Mutating a nanobody against an ester cyclase

Target, an ester cyclase from Chloroflexota: MNAHVARTMQALKAWSAQDLESYRTLYHPDAVLYGFAPQPIDVESAMQFYRAFFAAFPDVHFETLDTVAEGDRIAMRYRVTGTHAGEFQGIPATGRAIDVQGITILHFRNGKVAERWQQLDLMSLLQQLGVVPG

Starting nanobody, numbered sequentially along the chain: QVQLQESGGGLVEAGGSLRLSCLGSGLISSFYTVGWFRQAPGKEREFVASINISSGSTNYADSVKGRFTISRDNAKNTVYLQMSSLKPEDTAVYYCAGERILLPDVWGQGTQVTVSS

The predicted pose of the binder on its target:
């Protein structure tokens, strides 16, 4: 197994346990994350987003569907499921289930992620939550 | 659903000061970034200033640097734009907008600022 894949899977176990202090050690402190907002965000903002996400979806389940790795680069396809049981970024709890997939690409430098590009199926998420006409 | 409402606009003399407020109906800590934008008649809406709600980091358009200050008060659920050394070219409708990670932006209805010479 590629060493970066093994490290990523360990970090995802921490994420799945909602242990963001362990999860964040995957990243350089100055890592740049794309695909969360129109502009790139930093690690602190991503962790704050995940705290809000866990509060809103306390039963969240993360599943890795595919992994491709070459050198210092990993691409992963993933699935996220959960129940919208709390307020999420101004959206009151709906009780609705979510089941969405995405892809993330990680570029490692010196054993930690320096850059990440993620693309979640946002339209499905919004439709499942009932916040866009569907 | 969270909403944003601007206030504090009005008529002010050139060289004067004005403070705009952006009040959230829900927690502004739900936003990644809150920013101010403005639109003068016949012009496109343009960026003025923004603040990252978590870190407090700010960003300003070159045209307002040194004159405008954006700040937040999480306890009052409000973002402010302090405008100083106002010029007639600052005349516009000012909008606040909240950016959410992976969700659509939330926009206020706007407040008119008019700077007389």
């Amino acid at each position: 197994m590629n060493a970066h894949v093994a490290r990523t899977m360990q970090a995802l176990k921490a994420w799945s346990a909602q242990d963001l202090e362990s999860y964040r050690t995957l990243y350089h402190p100055d890592a740049v994350l794309y695909g969360f907002a129109p502009q790139p965000i930093d690690v602190e903002s991503a962790m704050q987003f995940y705290r809000a996400f866990f509060a809103a979806f306390p039963d969240v389940h993360f599943e890795t569907l595919d992994t491709v790795a070459e050198g210092d680069r990993i691409a992963m396809r993933y699935r996220v499921t959960g129940t919208h049981a709390g307020e999420f970024q101004g959206i009151p709890a709906t009780g609705r289930a979510i089941d969405v997939q995405g892809i993330t690409i990680l570029h490692f430098r010196n054993g930690k992620v320096a850059e990440r590009w993620q693309q979640l199926d946002l339209m499905s998420l919004l439709q499942q939550l009932g916040v866009v006409p569907g | 659903q969270v909403q944003l409402q601007e206030s504090g606009g009005g008529l002010v003399e050139a060289g004067g000061s004005l403070r705009l407020s952006c009040l959230g109906s829900g927690l502004i800590s739900s936003f990644y970034t809150v920013g101010w934008f403005r639109q003068a008649p016949g012009k496109e809406r343009e960026f003025v200033a923004s603040i990252n709600i978590s870190s407090g980091s700010t960003n300003y358009a070159d045209s307002v640097k040194g004159r405008f200050t954006i700040s937040r008060d999480n306890a009052k659920n409000t973002v402010y734009l302090q405008m100083s050394s106002l010029k007639p070219e600052d005349t516009a409708v000012y909008y606040c907008a909240g950016e959410r990670i992976l969700l659509p932006d939330v926009w206020g209805q706007g407040t008119q600022v008019t700077v007389s010479s």

All structures and binding effects described here are computed predictions, not measurements.

1. The first template, or best design so far, is the starting nanobody, which has no reliable pose from which to read contacts. What do I101V and L102I in CDR3 do? Result: Predicted binding is reduced, and the template stays. The mutant also lacks a reliable pose, so contacts offer no explanation.

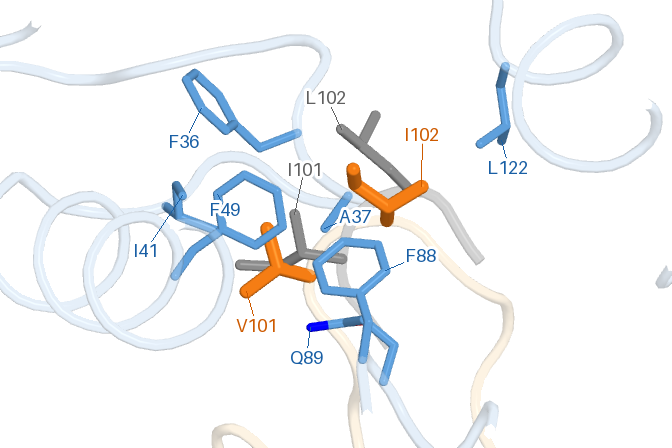
I101V and L102I near target F36, F49 and L122, with old side chains gray, new ones orange and target residues blue. Dashes in these pictures mark polar contacts in a single prediction; only those that persist from model to model count as bonds in the text.

2. With the template's contacts still unknown, how do R100G, I101L and L103E fare in CDR3? Result: They reduce predicted binding and are dropped. No clear pose emerges, though losing a positive charge and turning a leucine acidic may make the loop less suitable.

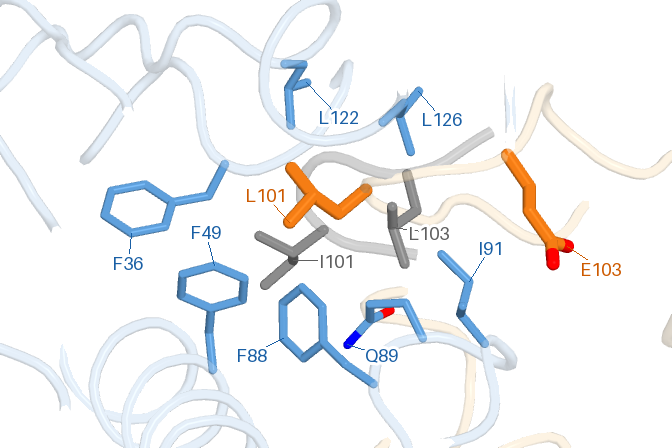
I101L and L103E near target F36, F88 and I91.

3. In CDR1, L27 and S30 likewise have no known partners. What follows from L27K and S30D? Result: Predicted binding is improved, and this mutant becomes the template. A credible pose appears, with K27 grazing target E87. D30 rests on target Q89 and hydrogen-bonds to the G90 backbone, despite lying near the like charge of E87. Polar side chains may suit this target loop, but neither mutation can be credited alone.

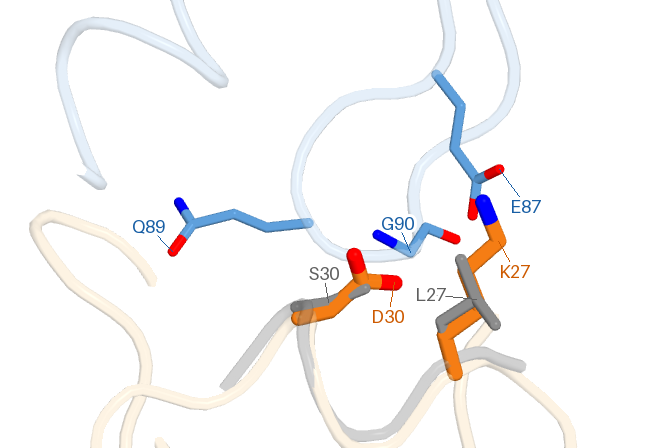
L27K and S30D beside target E87, Q89 and G90.

4. D30 sits against that loop, while I101 and L102 pack on target F36 and F49, with L102 also reaching L122. What happens with D30N, I101M and L102T? Result: Predicted binding is greatly reduced, so the template stands. The pose becomes uncertain, perhaps partly because small, polar threonine covers a hydrophobic patch poorly.

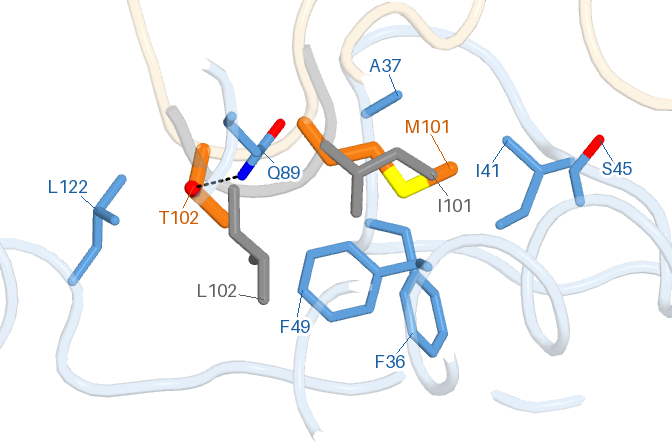
I101M and L102T near target F36, F49 and L122.

5. Y32 in CDR1 lies against target I41 and S45, and P104 in CDR3 against target L126. Where do Y32L and P104L lead? Result: To sharply reduced predicted binding and no dependable pose. Losing the aromatic ring or proline's restraint on the loop could be responsible. Neither mutation is kept.

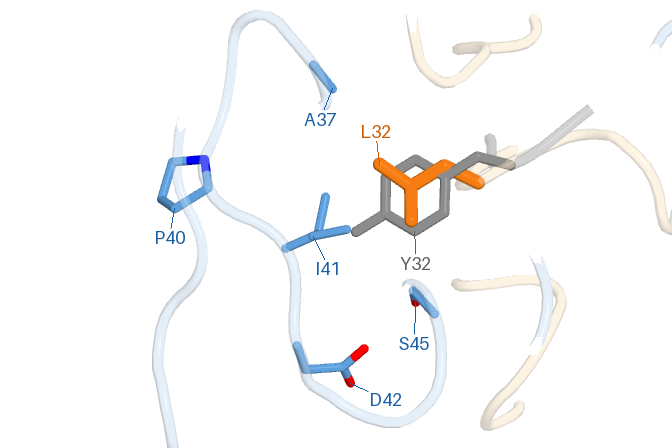
Y32L near target I41 and S45.

6. D30 contacts target Q89 and G90 close to E87, and P104 touches target L126. How does the hydrophobic pair D30L and P104V compare? Result: Predicted binding is reduced, the pose is unresolved and the template remains. Leucine cannot make aspartate's side-chain hydrogen bond, though the loss of proline may matter too.

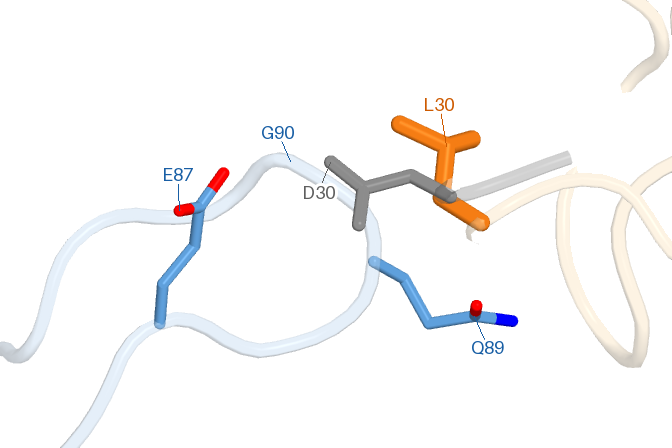
D30L beside target E87, Q89 and G90.

7. L102 packs on target F36, F49 and L122 and shares a backbone hydrogen bond with F36. What does L102F do on its own? Result: It improves predicted binding and joins the template. F102 keeps those contacts and extends to target Q118 and L120, suggesting that the larger ring fills this mostly hydrophobic site better. Elsewhere, the binder's S29 backbone bonds to target Q48, while L103 leaves target F88.

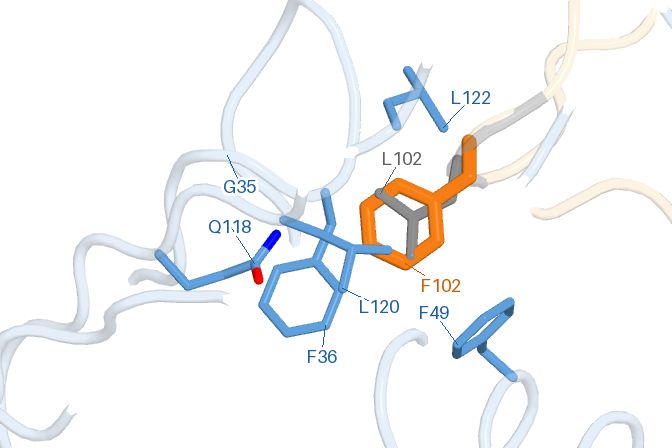
L102F among target F36, F49, Q118, L120 and L122.

8. D30 touches target Q89 near E87. In CDR2, N52 hydrogen-bonds to target S45 and I53 brushes target Q48. What comes of D30E, N52K and I53L? Result: Predicted binding is greatly improved, and all three enter the template. K52 forms a salt bridge with target D42. The longer E30 is clear of E87, packs on target A52 and Q89, and bonds to the Q89 backbone, while L53 still only brushes Q48. The K27 backbone now bonds to target E87, and F31 meets target Q89. Better charge placement probably contributes.

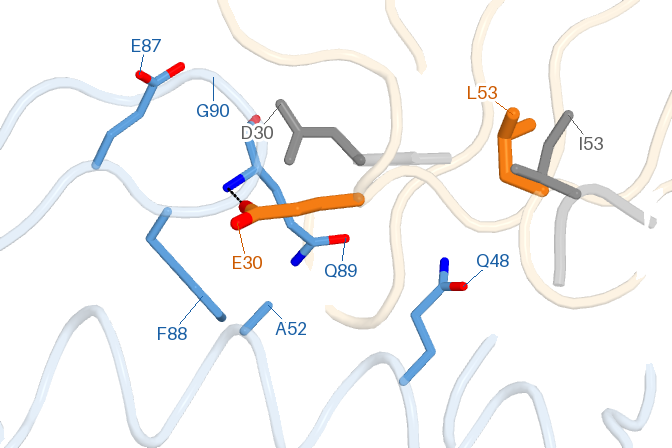
D30E and I53L near target Q48, A52, E87 and Q89.

9. G26 in CDR1 grazes target E87 and G90, while E30 and R100 both pack on target Q89 and bond to its backbone. What is the effect of G26P, E30R and R100K? Result: A large reduction in predicted binding leaves the template in place. With no trustworthy pose, stiffening CDR1 and disturbing the bonds to Q89 are both possible causes.

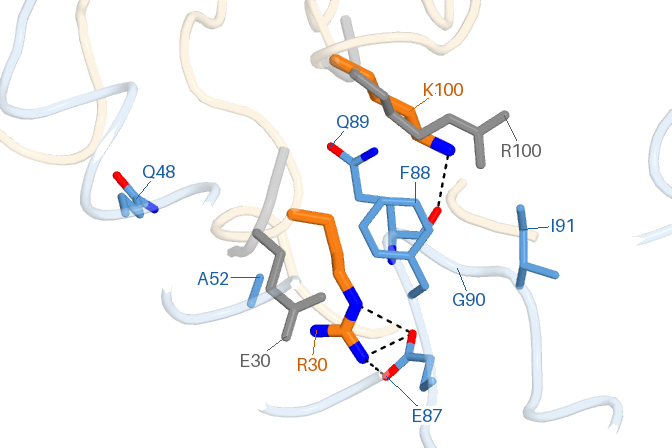
E30R and R100K near target A52, E87 and Q89.

10. E30 touches target A52 and Q89, E99 in CDR3 has no steady partner, and F102 covers target F36, F49, L120 and L122. How do E30S, E99R and F102L fare? Result: Predicted binding is much reduced, and the mutant is discarded. R99 gains a hydrogen bond to target Q39, but S30 keeps only its packing on Q89, and L102 misses L120 and L122. The shorter side chains probably leave gaps.

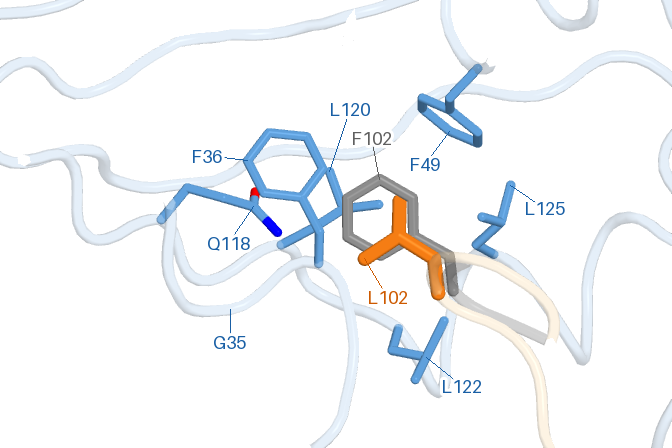
F102L among target F36, F49, L120 and L122.

11. S54 in CDR2 nestles against target E44, S45 and Q48, hydrogen-bonding to S45, and F102 occupies the hydrophobic patch. What do S54R and F102I bring? Result: They greatly reduce predicted binding and are not retained. R54 packs only on Q48, and I102 loses target L120 and L122. Several CDR1 contacts also go, so too much bulk at 54 and too little at 102 may shift the binder.

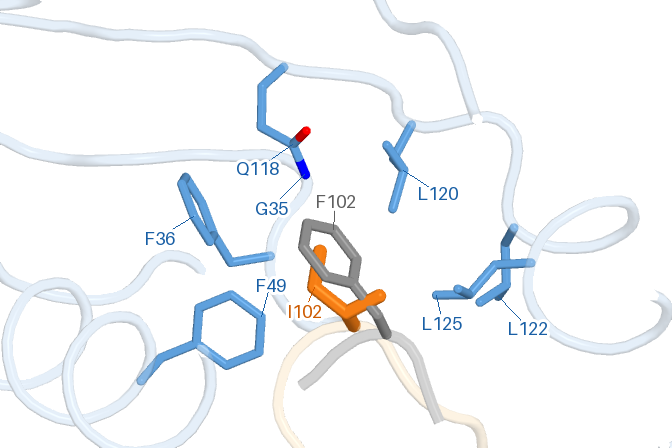
F102I among target F36, F49, L120 and L122.

12. K27 bonds through its backbone to target E87, and S54 contacts target E44, S45 and Q48. What happens with K27L and S54A? Result: The template stays, as predicted binding is strongly reduced. L27 has no steady contact, and A54 touches only E44. E30 loses its bond to target Q89 and moves near E87. Lysine may help position CDR1 beside that acidic residue.

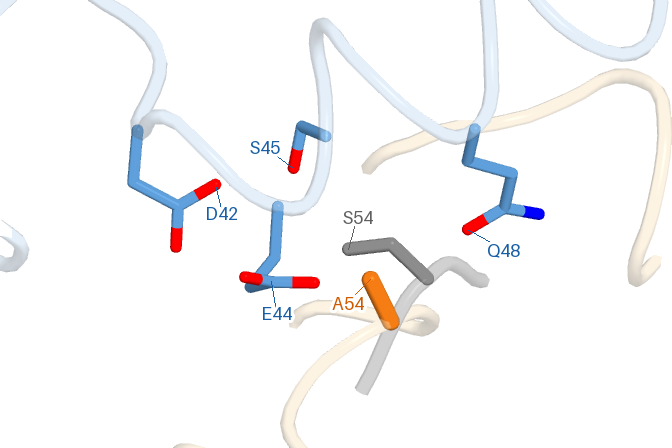
S54A near target E44, S45 and Q48.

13. S54 bonds to target S45, E99 lacks a regular partner, and F102 spans the patch from target F36 to L122. What about S54D, E99S and F102L? Result: Predicted binding is heavily reduced, with no reliable pose and no change of template. Aspartate could be repelled by target D42 and E44, and leucine gives up the ring favored in mutant 7.

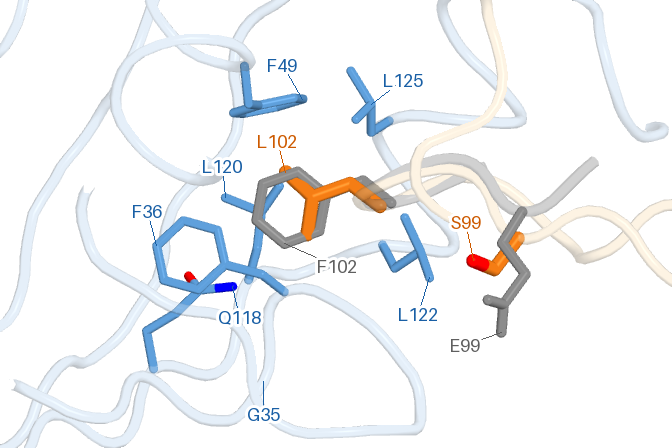
F102L and E99S, with target F36, F49, L120 and L122.

14. F31 rests on target Q89, L53 skims target Q48, and L103 packs on target F88, Q89 and I91. How do F31S, L53I and L103I compare? Result: This mutant shows greatly reduced predicted binding and is set aside. Its pose is uncertain, but shrinking 31 or changing the branching at 103 could loosen packing around Q89.

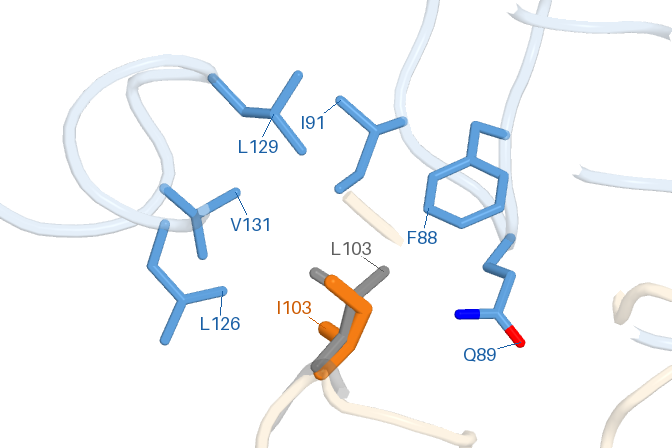
L103I near target F88, Q89 and I91.

15. S54 packs on target E44, S45 and Q48 and bonds to S45. What does S54A do alone? Result: Predicted binding is essentially unchanged, and the template keeps serine. Alanine retains the packing without the hydrogen bond, so that bond appears dispensable. This points to K27L, alone or in combination, as the source of mutant 12's loss.

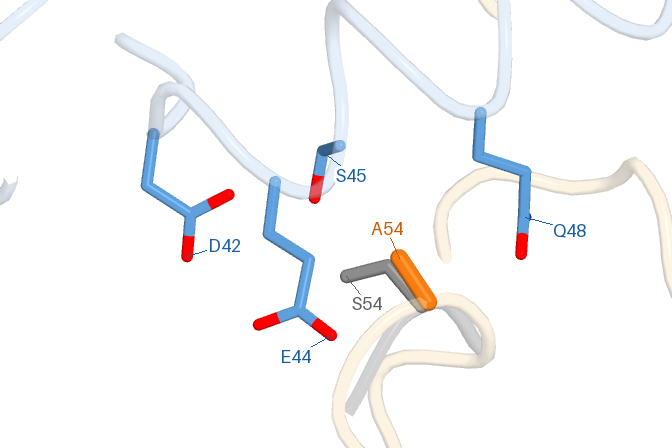
S54A beside target D42, E44, S45 and Q48.

16. K52 forms a salt bridge with target D42. What follows from K52E? Result: Predicted binding is reduced, so lysine stays. E52 places a negative charge next to D42, probably turning attraction into repulsion and supporting a role for N52K in mutant 8.

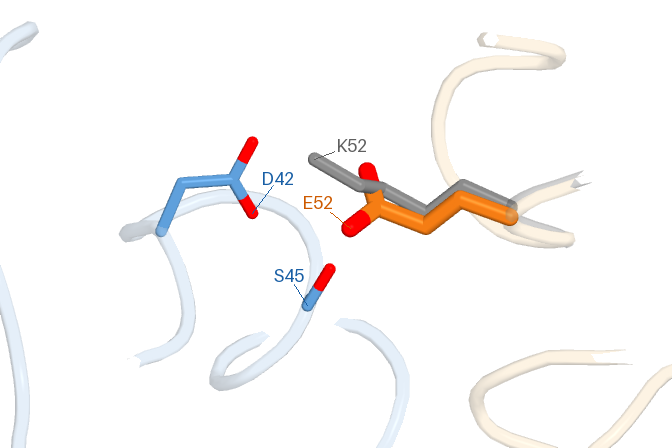
K52E near target D42 and S45.

17. F31 packs on target Q89, and L53 lightly touches target Q48. Where do F31Y and L53R lead? Result: Predicted binding is sharply reduced, and both are dropped. R53 packs on and hydrogen-bonds to Q48, but Y31 has no steady contact, and K27 and S29 lose their backbone bonds to the target. The new bond apparently cannot offset a disturbed CDR1.

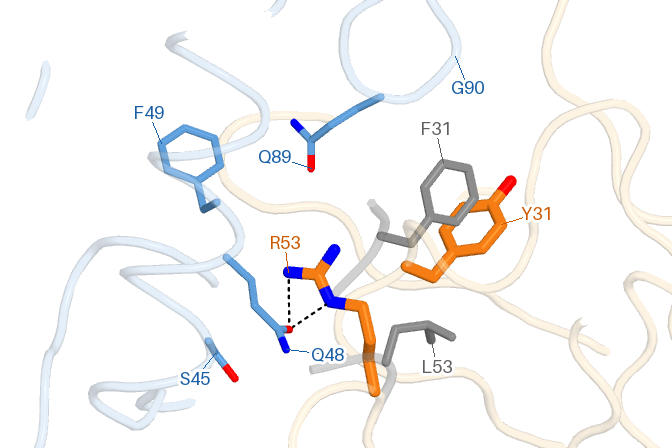
F31Y and L53R near target Q48 and Q89.

18. S54 sits against target E44, S45 and Q48, and L103 against target F88, Q89 and I91. What do S54H and L103V do? Result: They greatly reduce predicted binding, leaving the template as it is. No convincing pose remains. Histidine may crowd the target helix, and valine may be too short to replace leucine's packing.

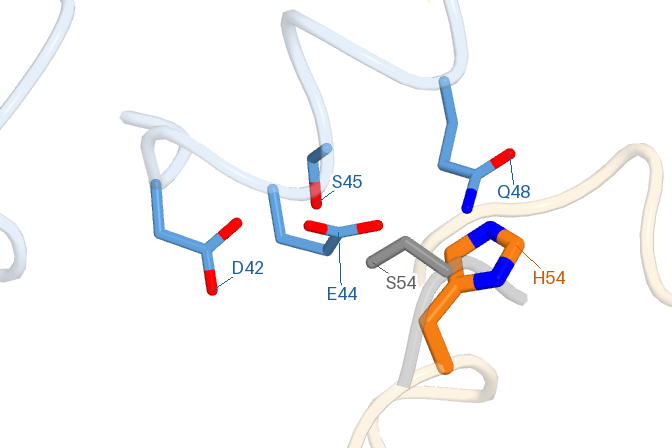
S54H near target E44, S45 and Q48.

The best design overall is mutant 8, which carries L27K, S30E, N52K, I53L and L102F. Its predicted binding is greatly improved over the start, and its interface is modelled with confidence.

Final nanobody: QVQLQESGGGLVEAGGSLRLSCLGSGKISEFYTVGWFRQAPGKEREFVASIKLSSGSTNYADSVKGRFTISRDNAKNTVYLQMSSLKPEDTAVYYCAGERIFLPDVWGQGTQVTVSS

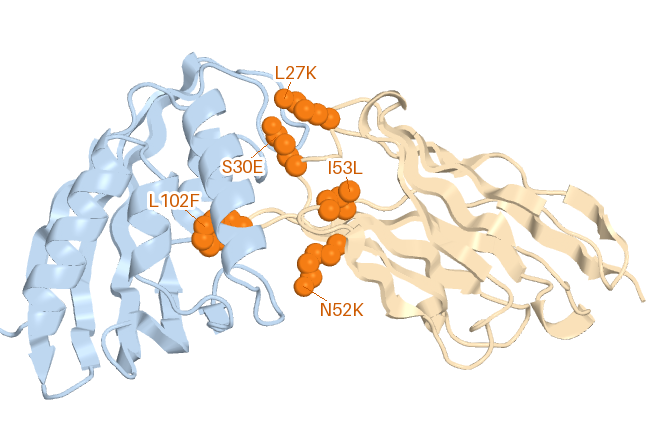
The final complex, with the target pale blue, the binder pale orange and side chains that differ from the start shown as orange spheres.

The predictions favor a hydrophobic CDR3: I101 and an aromatic F102 on target F36 and F49, the ring also reaching L120 and L122, and L103 on target F88 and I91. Around the target's E87–G90 loop they favor lysine at 27, glutamate at 30, phenylalanine at 31 and arginine at 100. Y32 covers target I41 and S45, a positive residue at 52 pairs with target D42, and a small serine or alanine at 54 fits against the helix at target E44–Q48.

The predictions argue against an acid at 52, a smaller aliphatic residue at 102 and, less directly, leucine at 27. Bulky or charged residues at 54 and replacements for F31, Y32, R100, I101, L103 or P104 also look unfavorable, though these appear only alongside other mutations, so their individual effects remain uncertain.